# Designing an antibody Fv against a DUF721 domain-containing protein from Saprospirales

Target sequence: MRQTNDQTLKEALYAFLNTNEKVKNKLFLAKINDFWQSKMGASITRYTTNVELKKHTLYFTITSAPLRHELSFSKEKIKEMMNEMLGESFVEEVVIR

Starting design, with heavy and light chains each numbered sequentially: VH: DVQLQQSGAELVRPGASVKLSCKASGYTFTSLVIHWVKQTPVHGLEWIGAISRIFGGTAYSQKFKGKATKTADKSSSTAYMELRSLTSEDSAVYYCTIKTVDINAFPYWGQGTLVTVSS VL: DIVMTQSPKSMSMSVGERVTLSCKASENVGNSLSWYQQKPEQSPKLLIYGASTRYTGVPDRFTGSGSATDFTLTLSSVQAEDLADYYCGQSYKYPPTFGAGTKLELK

Structure prediction before any mutation:
Amino acid sequence: MRQTNDQTLKEALYAFLNTNEKVKNKLFLAKINDFWQSKMGASITRYTTNVELKKHTLYFTITSAPLRHELSFSKEKIKEMMNEMLGESFVEEVVIR
Amino acid sequence: DVQLQQSGAELVRPGASVKLSCKASGYTFTSLVIHWVKQTPVHGLEWIGAISRIFGGTAYSQKFKGKATKTADKSSSTAYMELRSLTSEDSAVYYCTIKTVDINAFPYWGQGTLVTVSS
Amino acid sequence: DIVMTQSPKSMSMSVGERVTLSCKASENVGNSLSWYQQKPEQSPKLLIYGASTRYTGVPDRFTGSGSATDFTLTLSSVQAEDLADYYCGQSYKYPPTFGAGTKLELK
Repeated sequence: MRQTNDQTLKEALYAFLNTNEKVKNKLFLAKINDFWQSKMGASITRYTTNVELKKHTLYFTITSAPLRHELSFSKEKIKEMMNEMLGESFVEEVVIR
Repeated sequence: DVQLQQSGAELVRPGASVKLSCKASGYTFTSLVIHWVKQTPVHGLEWIGAISRIFGGTAYSQKFKGKATKTADKSSSTAYMELRSLTSEDSAVYYCTIKTVDINAFPYWGQGTLVTVSS
Repeated sequence: DIVMTQSPKSMSMSVGERVTLSCKASENVGNSLSWYQQKPEQSPKLLIYGASTRYTGVPDRFTGSGSATDFTLTLSSVQAEDLADYYCGQSYKYPPTFGAGTKLELK
């Protein structure tokens, strides 16, 4: 564990975000959307009509039943990947609908 | 165009394990998941399971749970399947294949790997 | 699991004859039905997807039809190169399942 005098601007920003849940949610949703768009490719993103982050649950609305089925067995891995990208264990559940 | 290159034929003893590989090249945005299919004269084509190349998530046919284990190497676009505790029932041709979302079918197949379990 | 039943098990035909192969699903699979050709010592090759759409490069003599539970593959005029096993498969729900195949032999 690092000493408390290892203060950084990043730490101050995260303290602010933790006290402003709506702002943090919007920032994290923006990061998630950017990641999804850039990493998944057009064949996945063109079938993704909505991405929502309600509290700690991340929802993907997928218009293709075949794609929903293939993504559904990766829900835990998607959660892990998103939390790694976000830098904290913020997402607690992923729902593919 | 997508191509799937599988590892070579295997001749193994009962009780041994074998690890098969499937490397995708010419990868397109539509090939997210590698599927494995077993073919025998008796049972025809049987789906074994699938692994996400991006996420590493897996699905298995109930029949093959405990027999097959799948892993992926994201950096090399290679999927692996290990078959354990081999018996003569495991002698088959094993294919890797890619299902594409746009057509919801299997347009890309590896050349197959023949596994022969000699008693 | 959805059971796919193909008929006939095999048939012998002369070049130029019309051939009809049947595939029946144990439950409604919509149009999520595909046909595959497999020649000796080769991998399966996709012929038809979406019940009736020919895959790229597949000759016009191959026609898929049907929906829900009853599907057919028709060759309007069999050629020597059509000697193969033919499989139907569904991708409507997991696990994907395949029929036992129909062996097409030339006289």

All structures and outcomes here are computed predictions, and none comes from an experiment.

## Variant 1

Is there a predicted binding penalty from heavy F29→S / heavy T58→M? None, and no bonus either. Position 29, in CDR-H1, hydrogen-bonds to target S43 through the backbone before and after, which may be why the ring is dispensable. Position 58 only grazes target F73 either way. The start remains the working design.

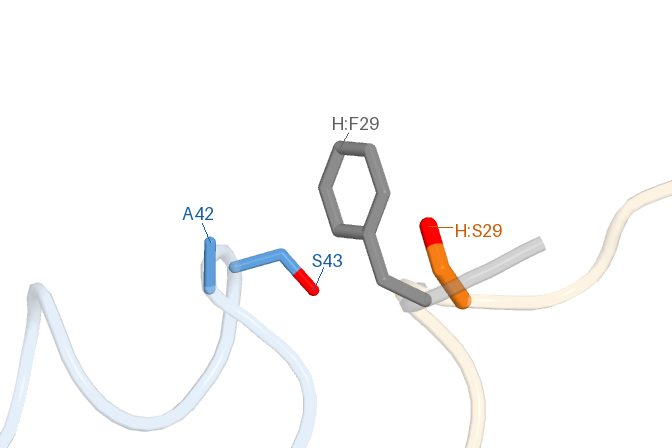
Heavy F29→S near target A42 and S43, with the old side chain gray, the new one orange and target residues blue. Each close-up shows one of several predicted models, with close polar atoms joined by dashes; the text goes by what most predictions agree on, which may be fewer bonds.

## Variant 2

Can heavy G57→P / light Y94→F out-bind the working design? No, it is predicted to fall far short, with no reliable docked structure. Light Y94 rests against target H69 and F73 and hydrogen-bonds to E70, but phenylalanine has no hydroxyl to offer. Proline may also distort CDR-H2, so either change could be responsible.

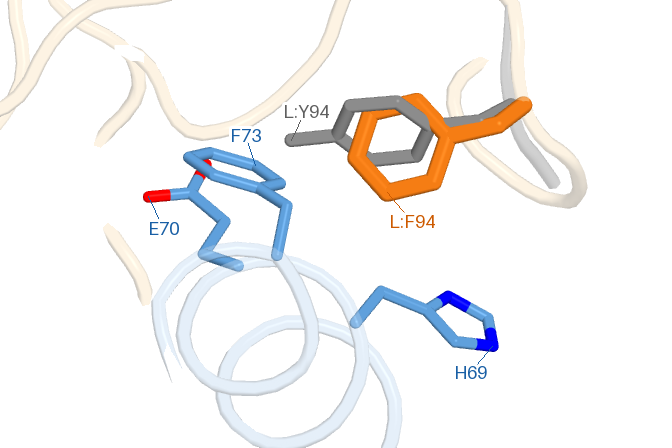
Light Y94→F, laid onto the earlier pose, with target H69, E70 and F73.

## Variant 3

Does heavy G57→Y / heavy V101→A hurt predicted binding? Yes, badly, and the binder's placement becomes uncertain. Heavy G57 skims target F73, S74 and K77, where tyrosine may not fit. In CDR-H3, alanine would offer less nonpolar surface to target Y47 and L67 than valine does.

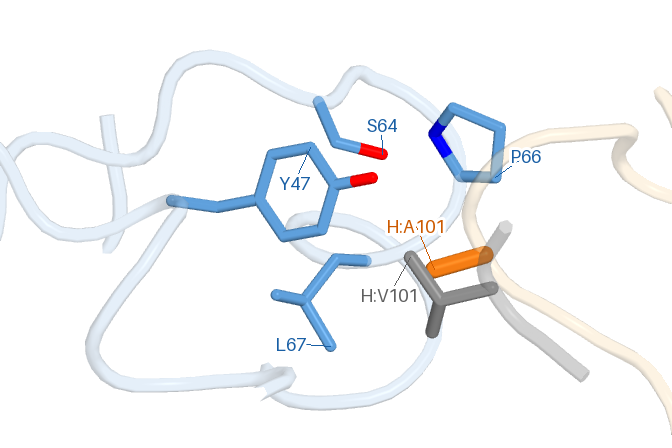
Heavy V101→A with target Y47, S64, P66 and L67.

## Variant 4

Is heavy A59→G / light K93→S predicted to be better, worse or a tie? A tie, so neither is kept. Heavy 59 and V33 lose their packing against target F73, while heavy W47 moves into contact with it, perhaps compensating. Light 93 stays at the fringe of target H69.

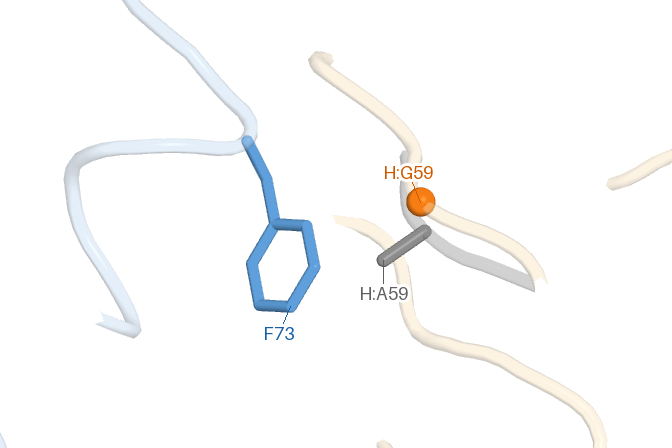
Heavy A59→G beside target F73.

## Variant 5

What would you expect from heavy A50→L / light K93→L? Expect much weaker binding, with no dependable model of the complex. Heavy A50 sits against target F73, and leucine may crowd that ring. Light 93, which just tolerated serine, seems the less likely cause.

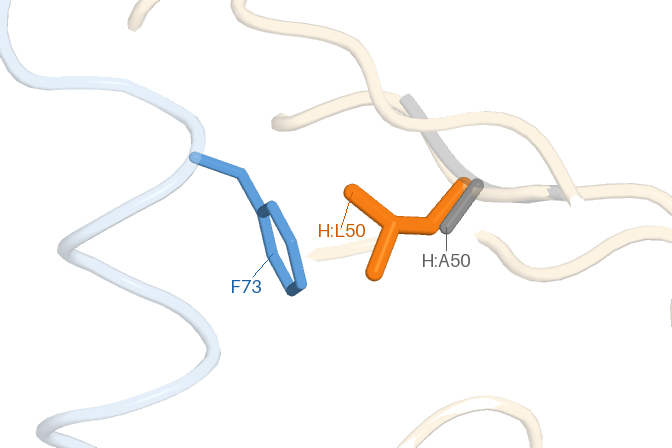
Heavy A50→L beside target F73.

## Variant 6

Does heavy A50→F / heavy V101→I carry a predicted penalty? Yes, a large one, and the docking is again unreliable. Isoleucine only modestly enlarges the side chain facing target Y47 and L67, whereas phenylalanine puts a whole ring where a methyl group meets target F73.

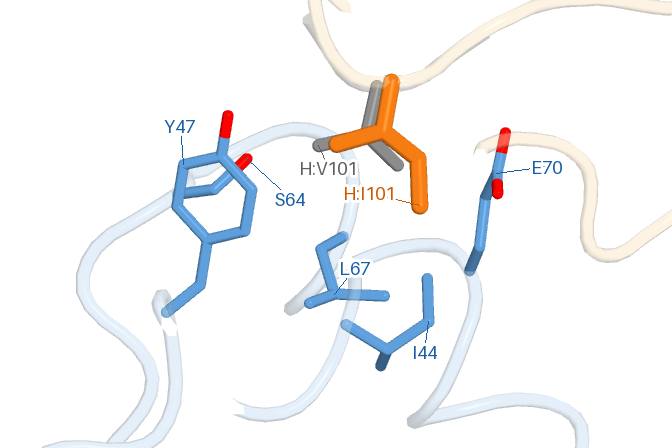
Heavy V101→I with target I44, Y47, L67 and E70.

## Variant 7

Can heavy G56→L / heavy V101→I beat the working design? No, the prediction is a tie, and the design stays as it is. Heavy 56 still only brushes target K77, and I101 holds on to target L67 while losing Y47. Since isoleucine is tolerated here, heavy A50→F is the likelier source of the previous loss.

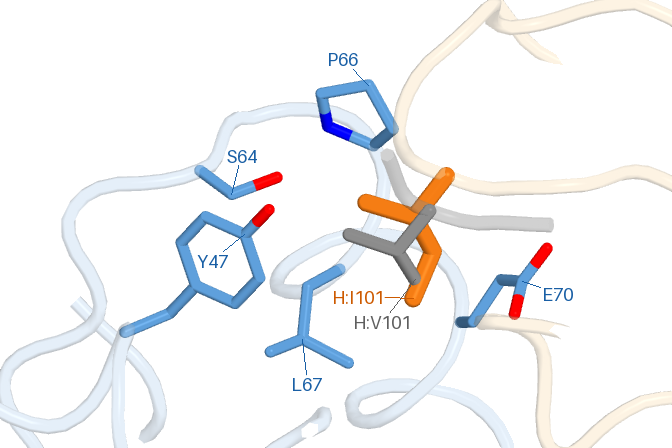
Heavy V101→I with target Y47, S64, P66 and L67.

## Variant 8

Does heavy G57→D / heavy D102→Y weaken predicted binding? Yes, greatly, leaving no trustworthy pose. Tyrosine cannot replace the salt bridge from heavy D102 to target R46, and may disturb the hydrogen bond to target Y47. Still, this is the third replacement of heavy G57 in a much weaker variant, hinting that the loop needs glycine's small size or flexibility.

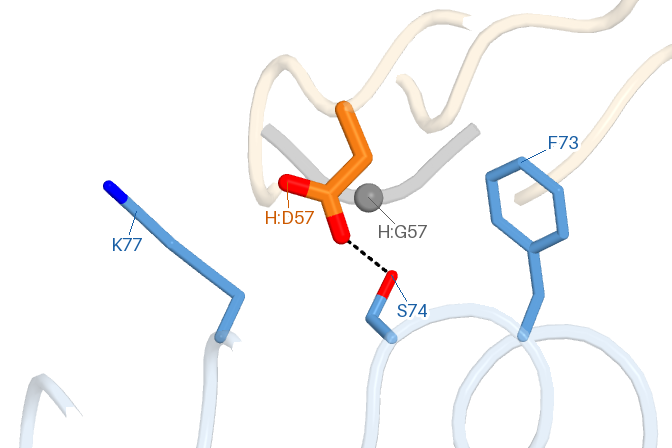
Heavy G57→D with target F73, S74 and K77.

## Variant 9

How would you call the prediction for heavy F29→W / heavy S52→K: better, worse or tie? Much worse, with the binding geometry unresolved. Heavy S52 lies just off target F73 and S74, where a long, charged lysine may lack room. Tryptophan could also disturb the backbone bond from heavy 29 to target S43.

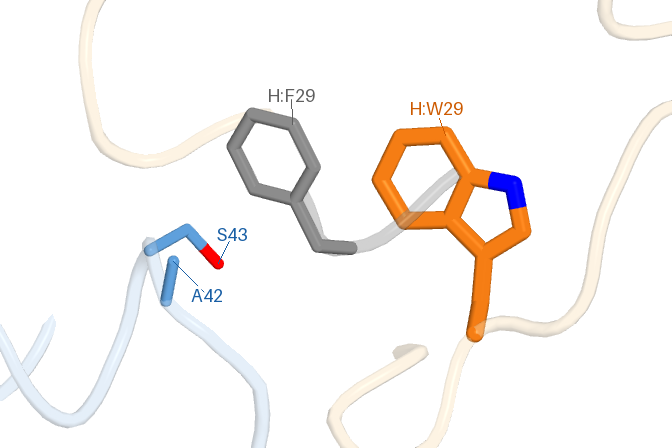
Heavy F29→W, laid onto the earlier pose, with target A42 and S43.

## Variant 10

What should happen with heavy V33→I / heavy F55→Y? Expect far weaker binding and no well-defined complex. Heavy F55 nestles among target M40, S74, I78 and M81, a mostly nonpolar patch that may resist a hydroxyl. Heavy V33 already presses on target E70 and F73, so isoleucine may be too large.

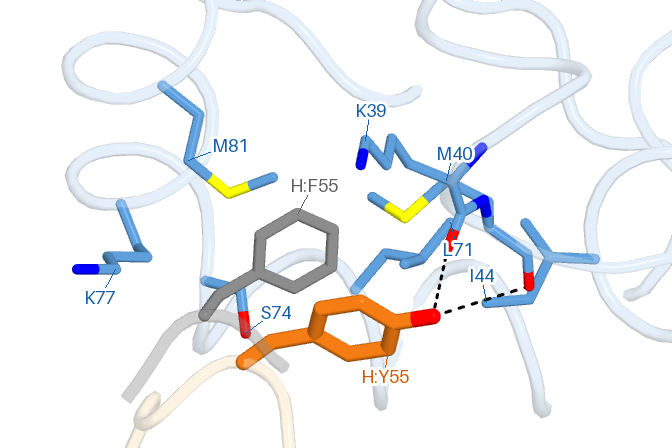
Heavy F55→Y with target M40, L71, S74 and M81.

## Variant 11

Is any penalty predicted for heavy V33→I / light Y94→F? Yes, a clear though smaller one, and the pose is uncertain. Both original residues contact target E70 and F73. Added bulk or the missing hydroxyl could explain it, but neither change has been tried alone.

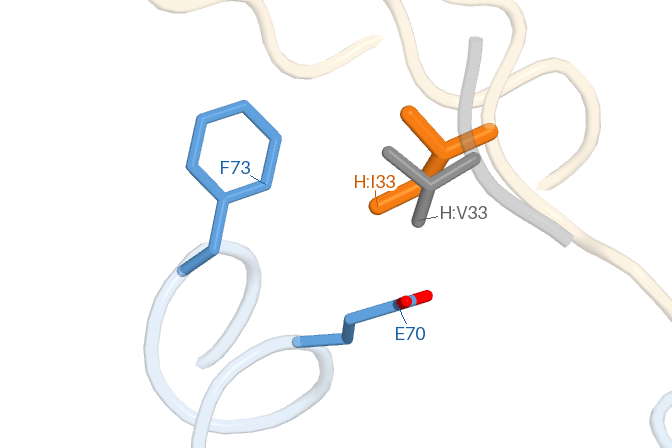
Heavy V33→I with target E70 and F73.

## Variant 12

Can heavy F29→N / heavy T30→G outdo the working design? No, they are predicted to finish level, so both changes are dropped. Heavy 29 loses its hydrogen bond to target S43, while G30 lightly touches target M40, G41, S43 and I44. That bond appears not to be essential.

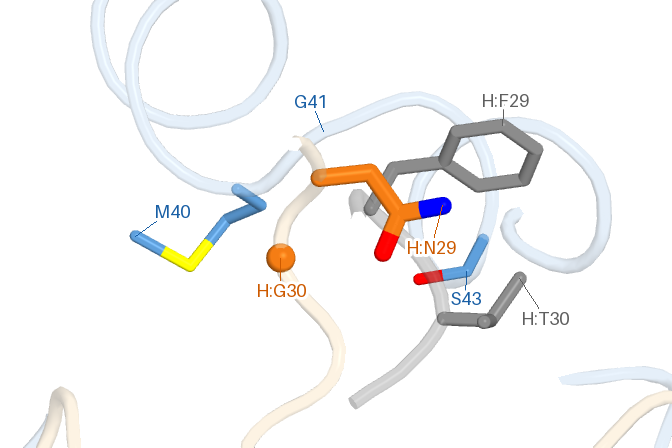
Heavy F29→N / heavy T30→G, with the old binder laid onto the new pose, near target M40, G41 and S43.

## Variant 13

Does heavy H35→I / heavy F55→E hurt the modelled binding? Yes, it does, and no convincing pose emerges. Isoleucine cannot make the hydrogen bond from heavy H35 to target E70. Glutamate also brings a charge to the greasy patch that heavy F55 fills, which is probably costly.

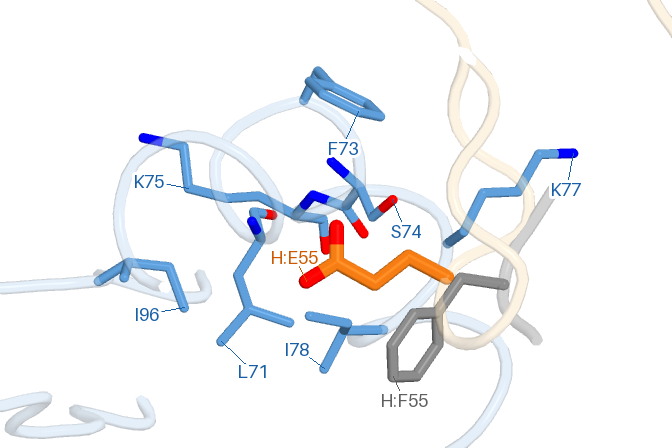
Heavy F55→E, laid onto the earlier pose, with target L71, S74, K77 and I78.

## Variant 14

Better, worse or tie for heavy L32→Y / heavy D102→Q? Far worse is the prediction, with the complex left in doubt. Heavy L32 leans on target I44, where tyrosine may be too bulky. Glutamine can still hydrogen-bond, but lacks the charge that pairs with target R46.

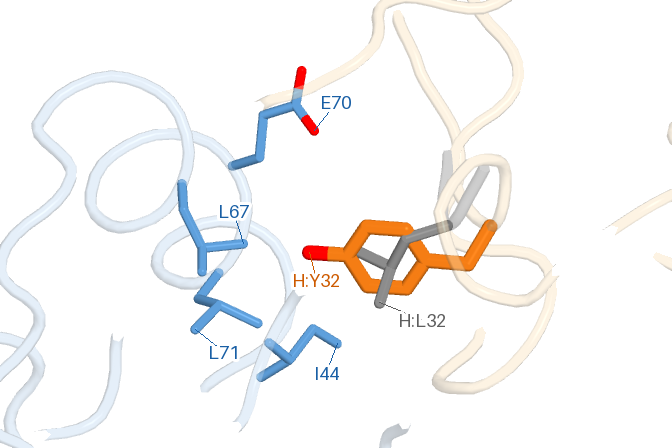
Heavy L32→Y with target I44, L67, E70 and L71.

## Variant 15

What would you predict for heavy T30→A / heavy S52→N? Expect much weaker binding, without a dependable pose. Both original residues touch the target only lightly, so lost contacts explain little. Heavy 30 has tolerated glycine, while both larger residues at heavy 52 accompany steep losses, suggesting tight space near target F73 and S74.

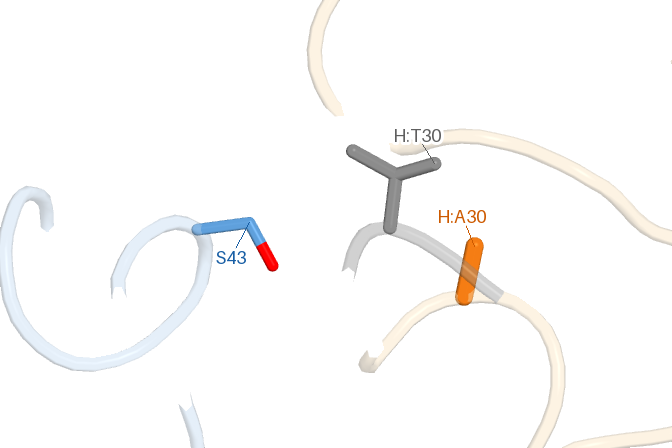
Heavy T30→A, laid onto the earlier pose, beside target S43.

## Variant 16

Is there a predicted cost to heavy F29→S / heavy K99→T? None; it brings a large gain and becomes the working design. Heavy S29 hydrogen-bonds to target S43. Heavy 99 gives up its salt bridge to target E70 and makes no lasting contact, and heavy D102 loses its bond to target Y47. Meanwhile, heavy S52 gains a hydrogen bond to E70, and heavy L32 settles against target P66 and L67.

Because heavy F29→S was part of an earlier tie, removing the lysine may be what lets the loops seat better, though no variant isolates it.

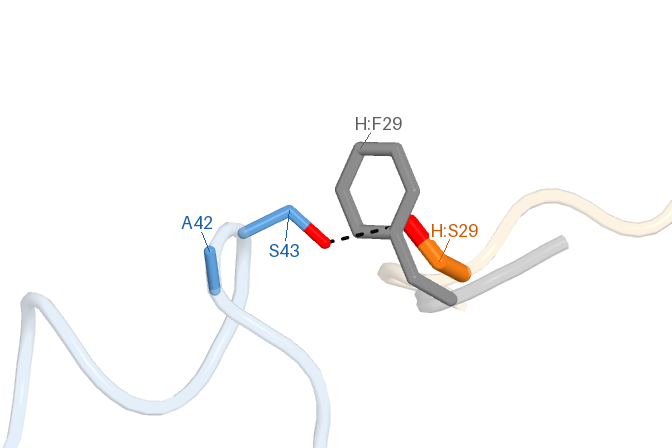
Heavy F29→S with target A42 and S43.

## Variant 17

Can heavy I103→T / light Y92→W out-bind this new working design? No, it is predicted to fall well behind. Light 92 keeps its backbone bond to target H69, but heavy 103 loses its slight contact with target P66. The heavy chain also loses the contacts of S29 with target S43, L32 with P66, and V101 with L67, suggesting a wider shift of the binder.

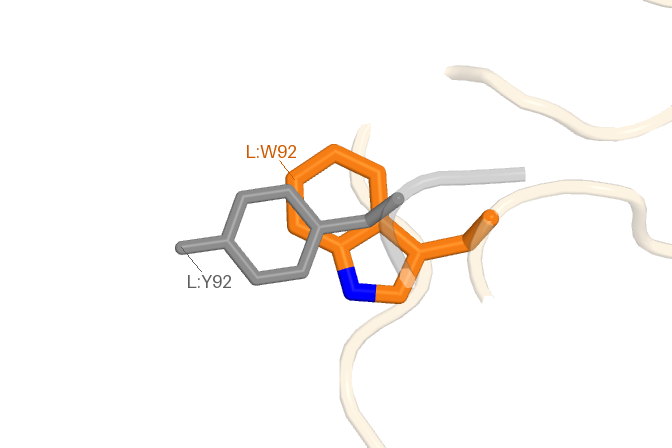
Close-up of light Y92→W, with no target residue near enough to be drawn.

## Variant 18

Does heavy V33→A / light Y92→N hurt predicted binding? No, it helps, and both changes are kept. Heavy A33 still packs against target E70 and adds a backbone hydrogen bond to it, while heavy F55 reaches target K39. Heavy 33 and light Y94 stop packing on target F73, and light 92 loses its bond to target H69. Alanine may let E70 approach the backbone, but the credit belongs to the pair.

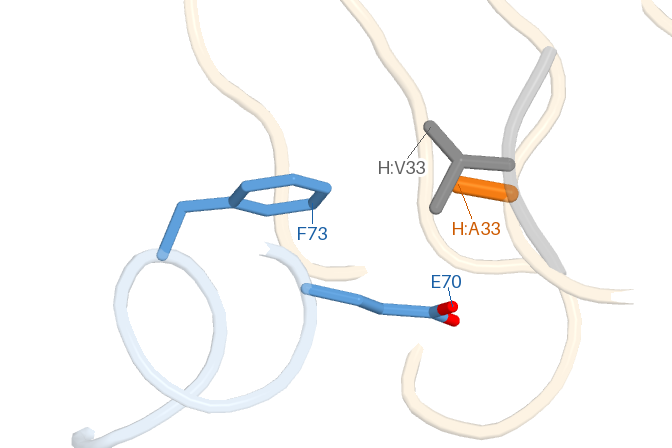
Heavy V33→A with target E70 and F73.

## The final design

The best design overall carries heavy F29→S / heavy V33→A / heavy K99→T / light Y92→N. Its interface is modelled with confidence, and it is predicted to bind far better than the start.

Final sequence: VH: DVQLQQSGAELVRPGASVKLSCKASGYTSTSLAIHWVKQTPVHGLEWIGAISRIFGGTAYSQKFKGKATKTADKSSSTAYMELRSLTSEDSAVYYCTITTVDINAFPYWGQGTLVTVSS VL: DIVMTQSPKSMSMSVGERVTLSCKASENVGNSLSWYQQKPEQSPKLLIYGASTRYTGVPDRFTGSGSATDFTLTLSSVQAEDLADYYCGQSNKYPPTFGAGTKLELK

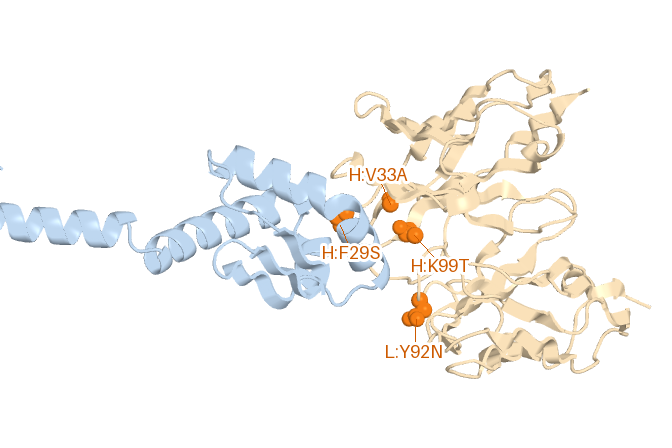
The final complex, with the target pale blue, the binder pale orange and side chains that differ from the start as orange spheres.

## What this target wants

The predictions favor nonpolar side chains against the target's helices. Heavy F55 makes the broadest contact, with target W36, K39, M40, L71, S74, I78 and M81, supported by heavy I54. Heavy L32 covers target P66 and L67, and heavy V101 covers Y47 and L67. Heavy N104 lies against target A65 and P66.

Around target E70 and F73, they favor small residues. Heavy S52 and the backbone of heavy A33 hydrogen-bond to E70, with threonine at heavy 99 replacing the original salt-bridging lysine. Heavy A50 and A59 leave room for F73. Light Y94 and the backbone of light S91 hold target H69, while heavy S29 bonds to target S43.

The predictions argue against extra bulk at heavy 32, 33, 50 and 52, polar groups at heavy 55, and replacing heavy G57, heavy D102 or light Y94. Each of these warnings comes from paired changes, so it is an inference about the individual position.